# Substitutions in an antibody Fv against UPF0235 protein BegalDRAFT_0095

The target is UPF0235 protein BegalDRAFT_0095 from Gammaproteobacteria.

Target sequence: MTFYRWDGADLILSVHVQPRASQTNIVGVHQDRLKIRTTATPVDGQANAELIKLLAKTFGVAKSHITLLQGDTSREKRFKIQSPRQLPPFIEKNE

Starting Fv, with heavy (HC) and light (LC) chains each numbered sequentially: VH: EVQLLESGGGLVQPGGSLRLSCAASGIDLNSWSAIYWVRQAPGKGLEWIGSILLFDVTITYYADSAKGRFTISRDNSKNTLYLQMNSLRAEDTAVYYCARRRRGTYFALDLWGQGTLVTVSS VL: DIQMTQSPSSLSASVGDRVTITCQASESVSNNYLAWYQQKPGKAPKLLIYRASRLYSGVPSRFSGSGSGTDFTLTISSLQPEDFATYYCQQFSISSGLLWTFGGGTKVEIK

Here is the predicted structure of the unmutated complex.
């Protein structure tokens, strides 16, 4: 199982959060999750907002196109990204 | 038009260090891209040794044979990647290629440089 | 980690022959991320086939790929003198931490 799947034009992304970092950024792909480090704790609502901001920039969409599907207070989170306009090198396009 | 060119190979003693370059033309390494280092010992097959993924951040991956000894980096000003090789061993003797993956090739390596020979020998 | 076993290690064939090379993975290759390369002596590999069966741009149509899961095949329908080379398969696995593995190669010699 990979860390992402396509649901039509939408991308479903499985994330592992590494808290208490000096900055918020993508670290890399580790097994079945995209590892993201963040300045906040994983149970803090600010962490989810920072992750949504990072993902919006990374995938070229407005923040409102990103939905947290699972893991509101967990290090293990799942997001839906509506119709991403750009993709990192480790994600293959749906086609 | 689109090319990768390796350089910096040569003869080095065991325990030594060497830096290889991978110069890109027709590919902007400041745009989102991925470059791979693959080596081939004389008379042997191909071995992936490391990757650099370039987007909003830079991410590197290394084969077990390279971890802790080899480092992939880039020079933002020269459209060039480097492979820094330290603590070289005889089994590191190989032709070293840099290669890229174009989107839509499903992680196949569609462009290869010509290679540069590294010989590790006393 | 996924190991790729390629067979035969070498073969001899005549111009016009149909040549078949196989590649077997120790585990299923997710999404059929499997490629075939041609390499001539002193030259870098060239991509022939990607995603198991898709012909790369500019590659002659006598080359084809097939297979899925653990078993993959490269076929040259009518061997030409310029097809004398070594052929490699390569897999990529996202679920195994972005691992790249090549087969051991098949040397094709023309009789």
């Amino acid at each position: 199982m990979t860390f992402y799947r396509w649901d039509g034009a939408d991308l479903i992304l499985s994330v592992h959060v590494q808290p208490r970092a000096s900055q918020t950024n993508i670290v890399g792909v580790h097994q079945d999750r995209l590892k993201i480090r963040t300045t906040a704790t994983p149970v803090d609502g600010q962490a989810n907002a920072e992750l949504i901001k990072l993902l919006a920039k990374t995938f070229g969409v407005a923040k409102s196109h990103i939905t947290l599907l699972q893991g509101d207070t967990s290090r293990e989170k799942r997001f839906k990204i509506q119709s991403p306009r750009q993709l990192p090198p480790f994600i293959e396009k749906n086609e | 038009e689109v090319q990768l060119l390796e350089s910096g190979g040569g003869l080095v003693q065991p325990g030594g260090s060497l830096r290889l370059s991978c110069a890109a033309s027709g590919i902007d390494l400041n745009s989102w891209s991925a470059i791979y280092w693959v080596r081939q010992a004389p008379g042997k097959g191909l071995e992936w040794i490391g990757s650099i993924l370039l987007f909003d951040v830079t991410i590197t991956y290394y084969a077990d044979s390279a971890k802790g000894r080899f480092t992939i980096s880039r020079d933002n000003s020269k459209n060039t990647l480097y492979l820094q090789m330290n603590s070289l061993r005889a089994e590191d003797t190989a032709v070293y290629y840099c290669a890229r993956r174009r989107r839509g090739t499903y992680f196949a390596l569609d462009l290869w440089g010509q290679g540069t020979l590294v010989t590790v020998s006393s | 980690d996924i190991q790729m076993t390629q067979s035969p290690s070498s073969l001899s064939a005549s111009v016009g022959d149909r040549v078949t090379i196989t590649c077997q993975a120790s585990e299923s290759v997710s999404n059929n991320y499997l490629a075939w390369y041609q390499q001539k002596p002193g030259k870098a590999p060239k991509l022939l086939i990607y995603r198991a069966s898709r012909l790369y741009s500019g590659v002659p149509s006598r080359f084809s790929g097939s297979g899925s899961g653990t078993d993959f095949t490269l076929t040259i329908s009518s061997l030409q003198p310029e097809d004398f080379a070594t052929y490699y398969c390569q897999q990529f696995s996202i679920s195994s931490g972005l691992l790249w593995t090549f087969g051991g190669g098949t040397k094709v010699e023309i009789k």

Every binding outcome here is calculated from a predicted structure, so neither structures nor outcomes are measurements.

## Design 1: HC L54Y and Y106S

Introduced into the starting Fv, HC L54Y and Y106S are a large setback for predicted binding. Originally, HC Leu54 grazes target Pro89, while HC Tyr106 in CDR-H3 lies against target Glu92 and Glu95 and hydrogen-bonds to both. The variant cannot be placed reliably on the target, so neither substitution can be singled out. Both are dropped.

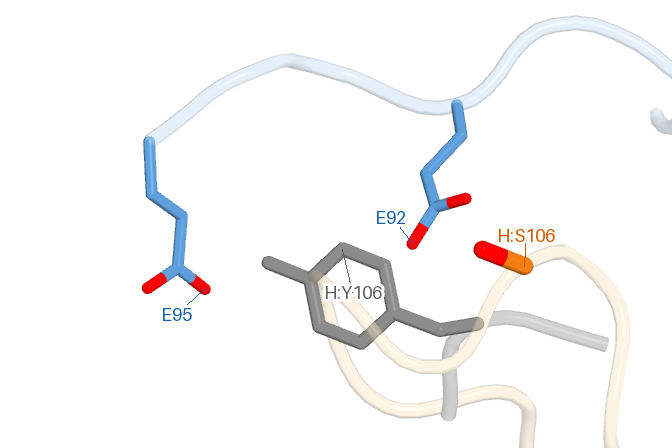
HC Y106S near target Glu92 and Glu95, with the old side chain gray, the new one orange and target residues blue. The close-ups each come from a single predicted structure, whose polar contacts are dashed; the discussion ignores those that don't recur across predictions.

## Design 2: HC R101Y and LC G97N

With HC R101Y and LC G97N, the Fv is predicted to be a better binder than the start. In CDR-H3, HC Arg101 forms a salt bridge with target Glu92 and bonds to the backbone of target Pro89, whereas tyrosine simply hydrogen-bonds to the glutamate. LC Asn97 adds faint contact with target Val29 and His30, and HC Asp56 gains a bond to target Thr58. A neutral donor seems sufficient at HC 101, though either substitution could explain the gain. Both carry forward.

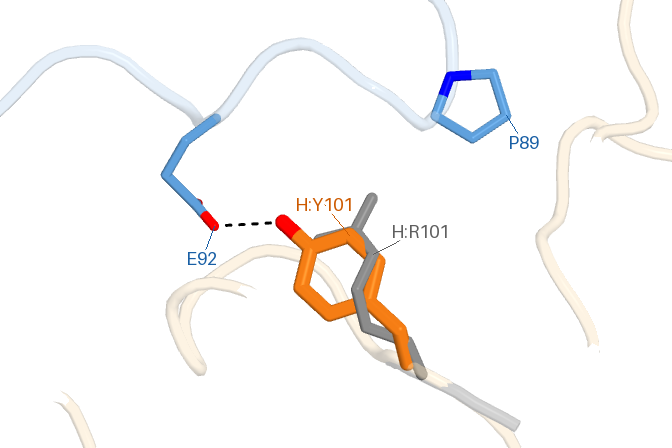
HC R101Y beside target Pro89 and Glu92.

## Design 3: HC R103Q and F107Y

HC R103Q and F107Y are expected to leave the Fv binding more tightly. HC Gln103 keeps arginine's bonds to the target backbone at Pro88 and Ile91, while giving up target Leu87. HC Tyr107 preserves the ring contacts with target Phe90 and Glu92, and adds hydrogen bonds to their backbone and to target Tyr4. Adding a hydroxyl to an already seated ring plausibly helps, but its effect is not isolated. This becomes the best design so far.

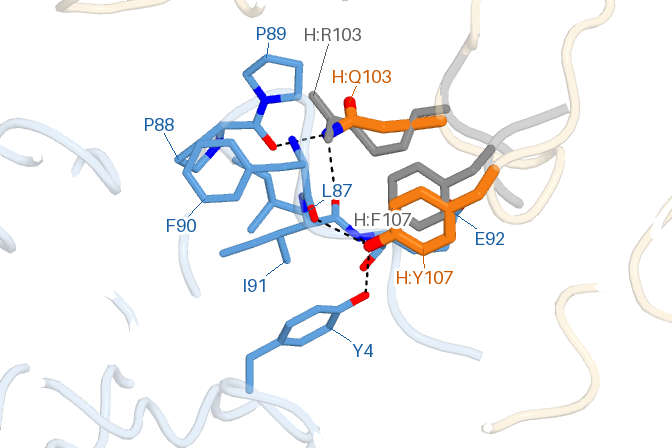
HC R103Q and F107Y with target Tyr4 and Leu87 through Glu92.

## Design 4: HC L53I and L109M

Added to the best design so far, HC L53I and L109M are a roughly neutral change for predicted binding. In CDR-H2, HC Leu53 rests on target Phe90, and isoleucine reaches target Pro89 too. Neither side chain at HC 109 holds a target contact. Small packing gains and losses elsewhere may cancel, and the pair is not kept.

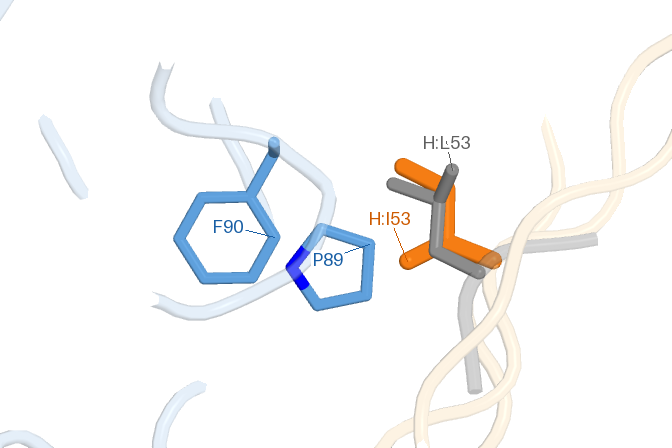
HC L53I beside target Pro89 and Phe90.

## Design 5: HC S33R, F55V, Y107N and LC I94T

HC S33R, F55V and Y107N with LC I94T make a much poorer predicted binder, with no dependable bound structure. Beforehand, HC Ser33 only brushes target Pro89, but HC Phe55 covers target Ile26 and Pro88 through Phe90, HC Tyr107 sits on target Phe90 and Glu92, and LC Ile94 meets target Thr2 through Tyr4. Shrinking those larger side chains together probably removes too much nonpolar surface.

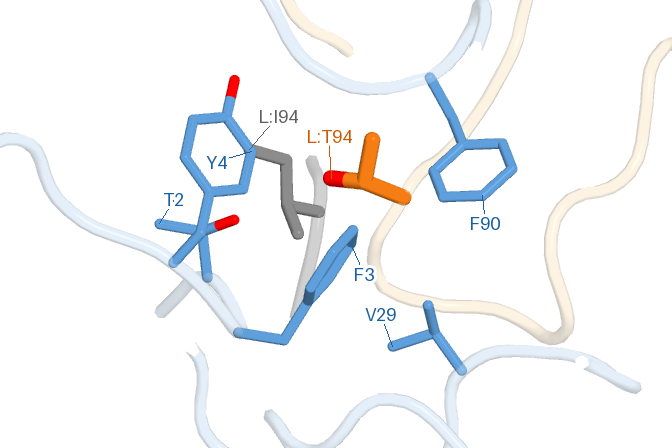
LC I94T with target Thr2, Phe3, Tyr4, Val29 and Phe90.

## Design 6: HC V57I and LC W100A

HC V57I and LC W100A leave the modelled Fv binding far less tightly. HC Val57 skims target Asn25 and Ile26, and isoleucine presses against the latter. The Fv shifts, pulling HC Phe55 off target Ile26 and Phe90, and HC Ile59 off target Gly28. LC 100 has no stable target contact in either form, and which substitution drives the shift is unclear.

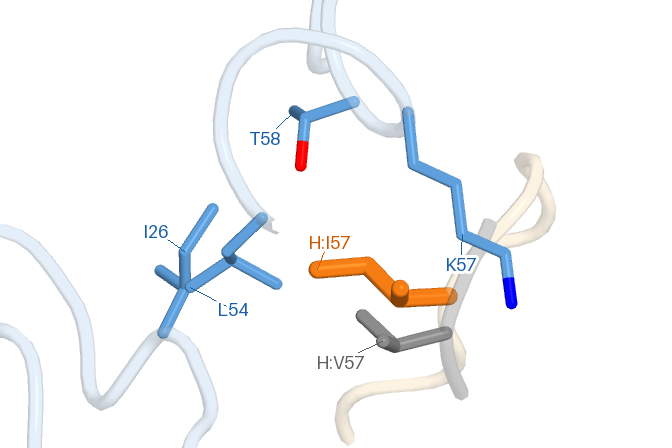
HC V57I near target Ile26, Leu54, Lys57 and Thr58, with the old binder overlaid on the new pose.

## Design 7: HC Y101R and Q103P

In this binder, HC Y101R and Q103P are a setback for computed binding. HC Arg101 recovers its salt bridge to target Glu92 and its bond to target Pro89, but HC Pro103 loses glutamine's bonds to the target backbone at Pro88 and Ile91. Proline has no hydrogen to donate, and the restored charge apparently does not compensate.

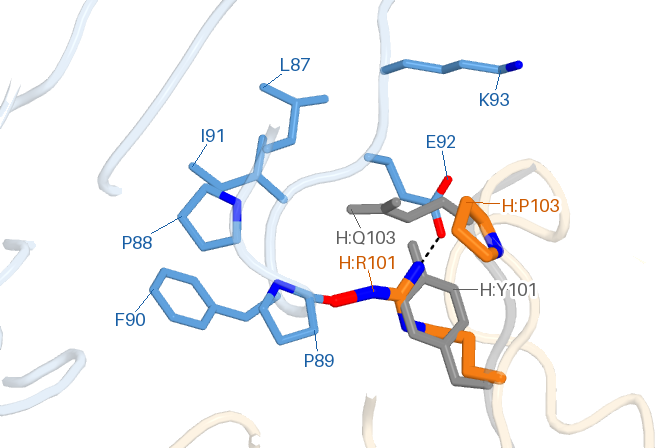
HC Q103P and Y101R along target Leu87 through Lys93.

## Design 8: HC S33R and LC L98I

With HC S33R and LC L98I, the prediction is a far poorer binder than the best design so far. Unlike the short serine, HC Arg33 bonds to the backbone of target Leu87 and leans on target Pro89. LC Ile98 keeps target Val29 but loses leucine's contact with target Phe90, and the bond from HC Tyr107 to target Tyr4 disappears. These losses may outweigh the new contacts.

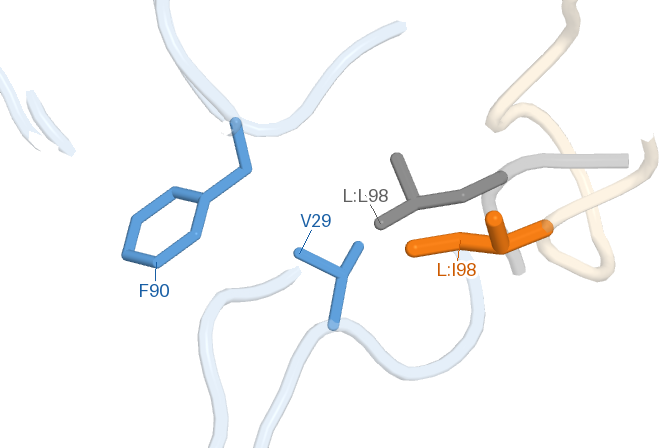
LC L98I beside target Val29 and Phe90.

## Design 9: HC S33G, Y106W, Y107G and LC Y33F

HC S33G, Y106W and Y107G with LC Y33F are expected to weaken binding greatly. HC Trp106 extends its contact from target Glu92 to Lys93 and Asn94, while position 33 remains marginal in both Fv chains. HC Gly107 forfeits tyrosine's packing and its bonds to target Tyr4, Phe90 and Glu92, the likeliest cause of the drop.

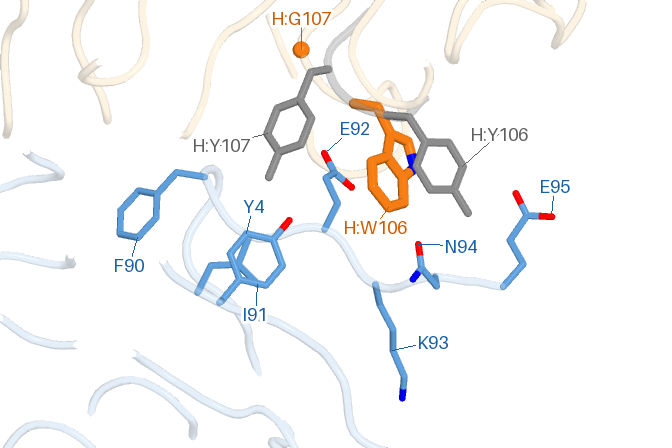
HC Y106W and Y107G with target Tyr4 and Phe90 through Glu95.

## Design 10: HC L53F and LC Y33K

Introduced together, HC L53F and LC Y33K are a major setback for predicted binding. HC Phe53 contacts target Pro89 instead of Phe90, and LC Lys33, like the tyrosine, hardly reaches the target. The Fv moves, and LC Ile94 loses target Thr2 and Tyr4. A ring may be too bulky at HC 53, although the lysine could also contribute.

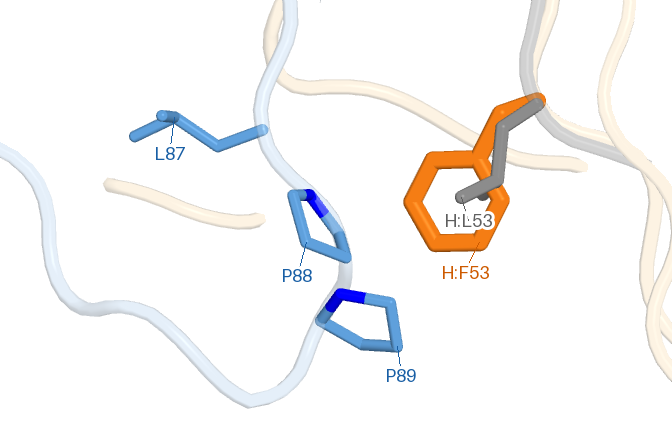
HC L53F near target Leu87, Pro88 and Pro89, with the old binder overlaid on the new pose.

## Design 11: HC G104K and LC R51Y

HC G104K and LC R51Y give a much poorer computed binder, whose placement is uncertain. Previously, the HC Gly104 backbone bonds to target Glu92, and LC Arg51 in CDR-L2 forms a salt bridge with target Glu95. Tyrosine cannot supply that charge, and lysine may crowd or strain a loop that suits glycine.

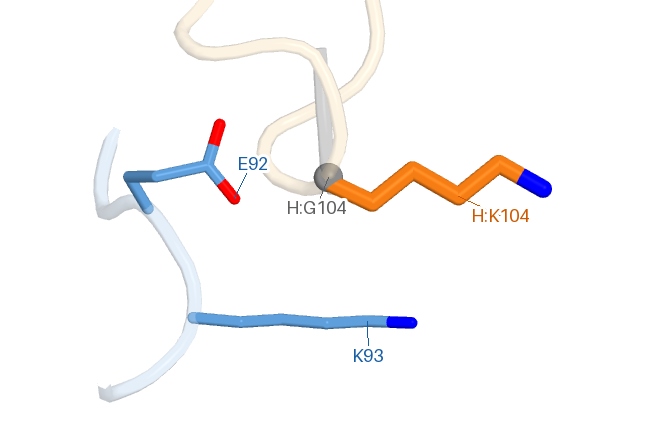
HC G104K near target Glu92 and Lys93, with the variant overlaid on the earlier pose.

## Design 12: HC Y101R and Y107E

HC Y101R and Y107E are predicted to leave the Fv binding far less tightly, and no trustworthy complex emerges. Both tyrosines hydrogen-bond to target Glu92 beforehand. Arginine at HC 101 is compatible with docking in earlier designs, so suspicion falls on HC Glu107, which removes the ring and would bring negative charge near target Glu92.

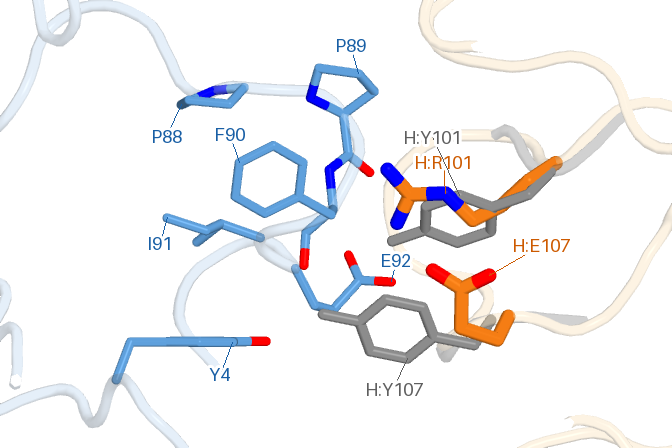
HC Y107E and Y101R near target Tyr4 and Pro88 through Glu92, with the variant overlaid on the earlier pose.

## Design 13: HC W32F, F55Y and LC R51W, L98Y

Combined, HC W32F and F55Y with LC R51W and L98Y are a setback for modelled binding. In CDR-H1, HC Phe32 loses tryptophan's contacts with target Thr58 and Gln86 through Pro88, perhaps for lack of reach. HC Tyr55 retains target Pro88 through Phe90 but loses Ile26. LC Trp51 trades the salt bridge with target Glu95 for packing, while LC Tyr98 keeps target Val29 and Phe90.

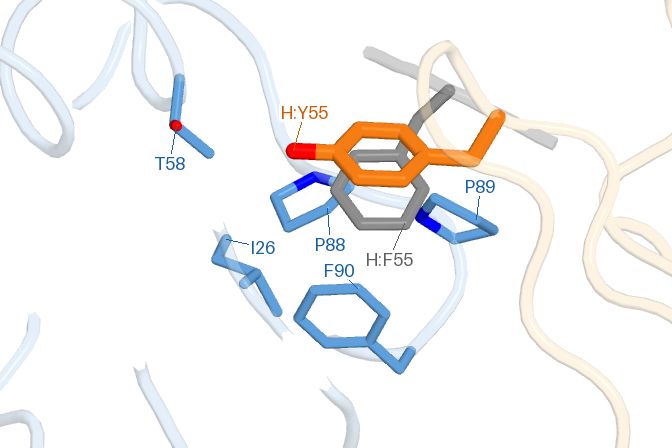
HC F55Y with target Ile26, Thr58 and Pro88 through Phe90.

## Design 14: HC F55G and Y101R

With HC F55G and Y101R, the Fv is expected to be a far poorer binder, and it finds no convincing position. Glycine removes the ring covering target Ile26 and Pro88 through Phe90. That probably matters more than exchanging HC Tyr101 for arginine, since either can engage target Glu92.

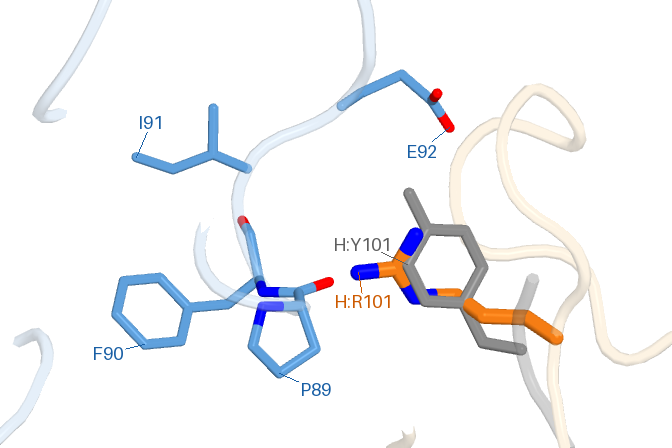
HC Y101R near target Pro89 through Glu92, with the variant overlaid on the earlier pose.

## Design 15: HC D56Q and I59Y

HC D56Q and I59Y, both in CDR-H2, leave predicted binding much weaker. HC Gln56 preserves the hydrogen bond to target Thr58. HC Ile59 lies on the target strand at Val27 and Gly28, whereas tyrosine covers target Ile26 and Val27 and bonds to the former's backbone. These contacts do not explain so large a loss.

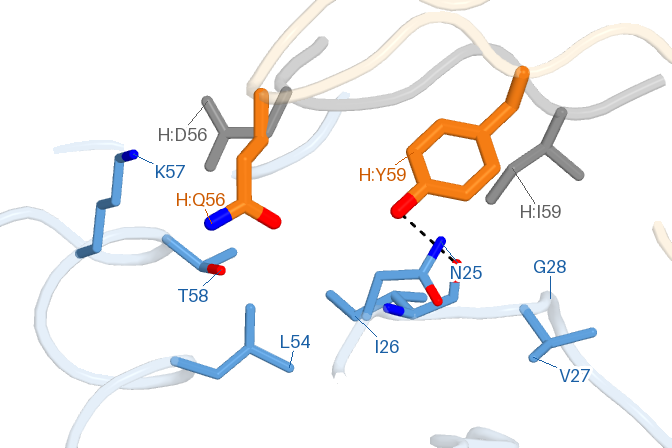
HC I59Y and D56Q with target Asn25 through Gly28, Leu54, Lys57 and Thr58.

## Design 16: HC L53I and Y106G

Introduced into design 3, still the best design so far, HC L53I and Y106G are an improvement for predicted binding. HC Ile53 again adds target Pro89 to its contact with target Phe90. HC Gly106 loses the ring's packing but keeps the bond to target Glu92, which needs only its backbone. HC Trp32, Phe55 and Ile59 also gain packing. The neutral result of design 4 hints that HC Y106G or the combination is responsible. Both carry forward.

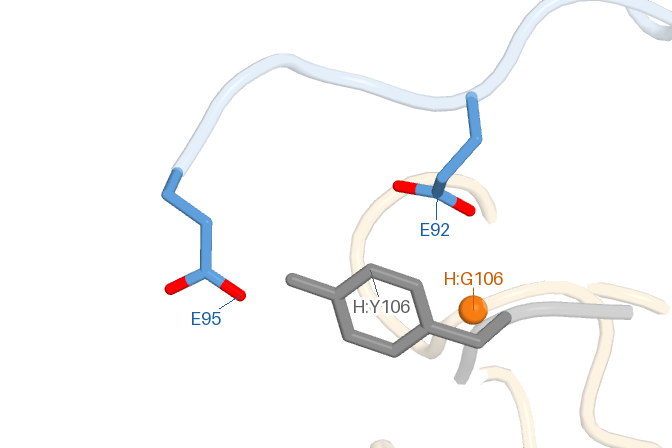
HC Y106G beside target Glu92 and Glu95.

## Design 17: HC A34F and LC Y33F, I94L, W100A

HC A34F with LC Y33F, I94L and W100A makes a better predicted binder than design 16. HC Ala34 scarcely reaches target Pro89, but phenylalanine settles against target Pro89 and Phe90, while HC Ile59 loses the latter. LC Phe33 keeps target Glu92, LC Leu94 keeps target Thr2 and Tyr4, and LC 100 still lacks stable contact. The added ring on a nonpolar patch is a plausible but unisolated cause. All four are kept, so LC W100A is tolerated here despite design 6.

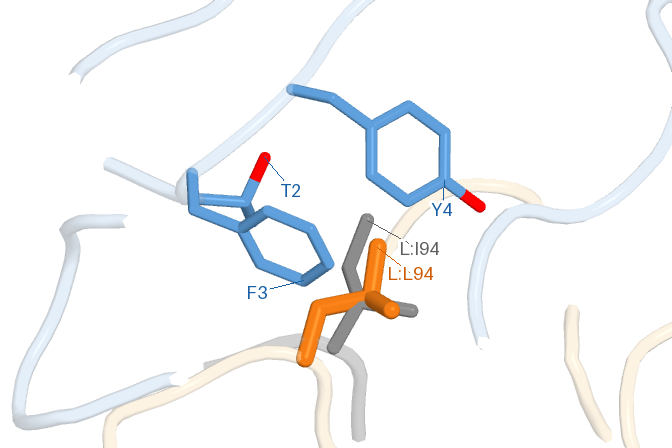
LC I94L beside target Thr2, Phe3 and Tyr4.

## The overall best design

Design 17 is the overall best, predicted to bind far better than the start, with a confidently modelled interface. It carries HC A34F, L53I, R101Y, R103Q, Y106G and F107Y, plus LC Y33F, I94L, G97N and W100A.

Final sequence: VH: EVQLLESGGGLVQPGGSLRLSCAASGIDLNSWSFIYWVRQAPGKGLEWIGSIILFDVTITYYADSAKGRFTISRDNSKNTLYLQMNSLRAEDTAVYYCARYRQGTGYALDLWGQGTLVTVSS VL: DIQMTQSPSSLSASVGDRVTITCQASESVSNNFLAWYQQKPGKAPKLLIYRASRLYSGVPSRFSGSGSGTDFTLTISSLQPEDFATYYCQQFSLSSNLLATFGGGTKVEIK

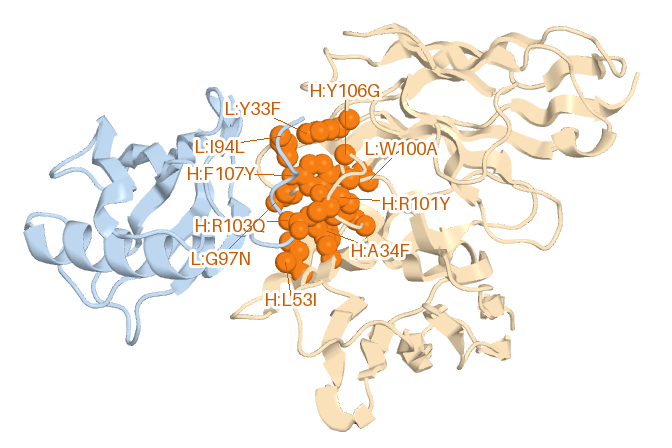
The final complex, with the target pale blue, the binder pale orange and side chains that differ from the start as orange spheres.

## What this target wants from a binder

The predictions favor nonpolar cover over target Leu87 through Phe90: aromatics at HC 32, 34 and 55, with an aliphatic side chain at HC 53. Aliphatics also suit the flanks, where HC Ile59 and LC Leu98 meet the target's Val27 to Val29 strand and LC Leu94 meets target Thr2 and Tyr4.

They also favor hydrogen bonds to target Glu92 and the nearby backbone. HC Tyr101, Gln103 and Tyr107 supply neutral donors, with HC Tyr107 also reaching target Tyr4, while glycines at HC 104 and 106 bond through their backbones. LC Arg51 and Arg54 pair with target Glu92 and Glu95, respectively, in the final complex.

Because substitutions come in groups, the warnings are inferences. The predictions disfavor designs that remove the rings at HC 55 or 107, shrink HC Trp32, put aromatics at HC 53 or 59, or lose the charge at LC 51. The same goes for arginine at HC 33, proline at HC 103 and lysine at HC 104.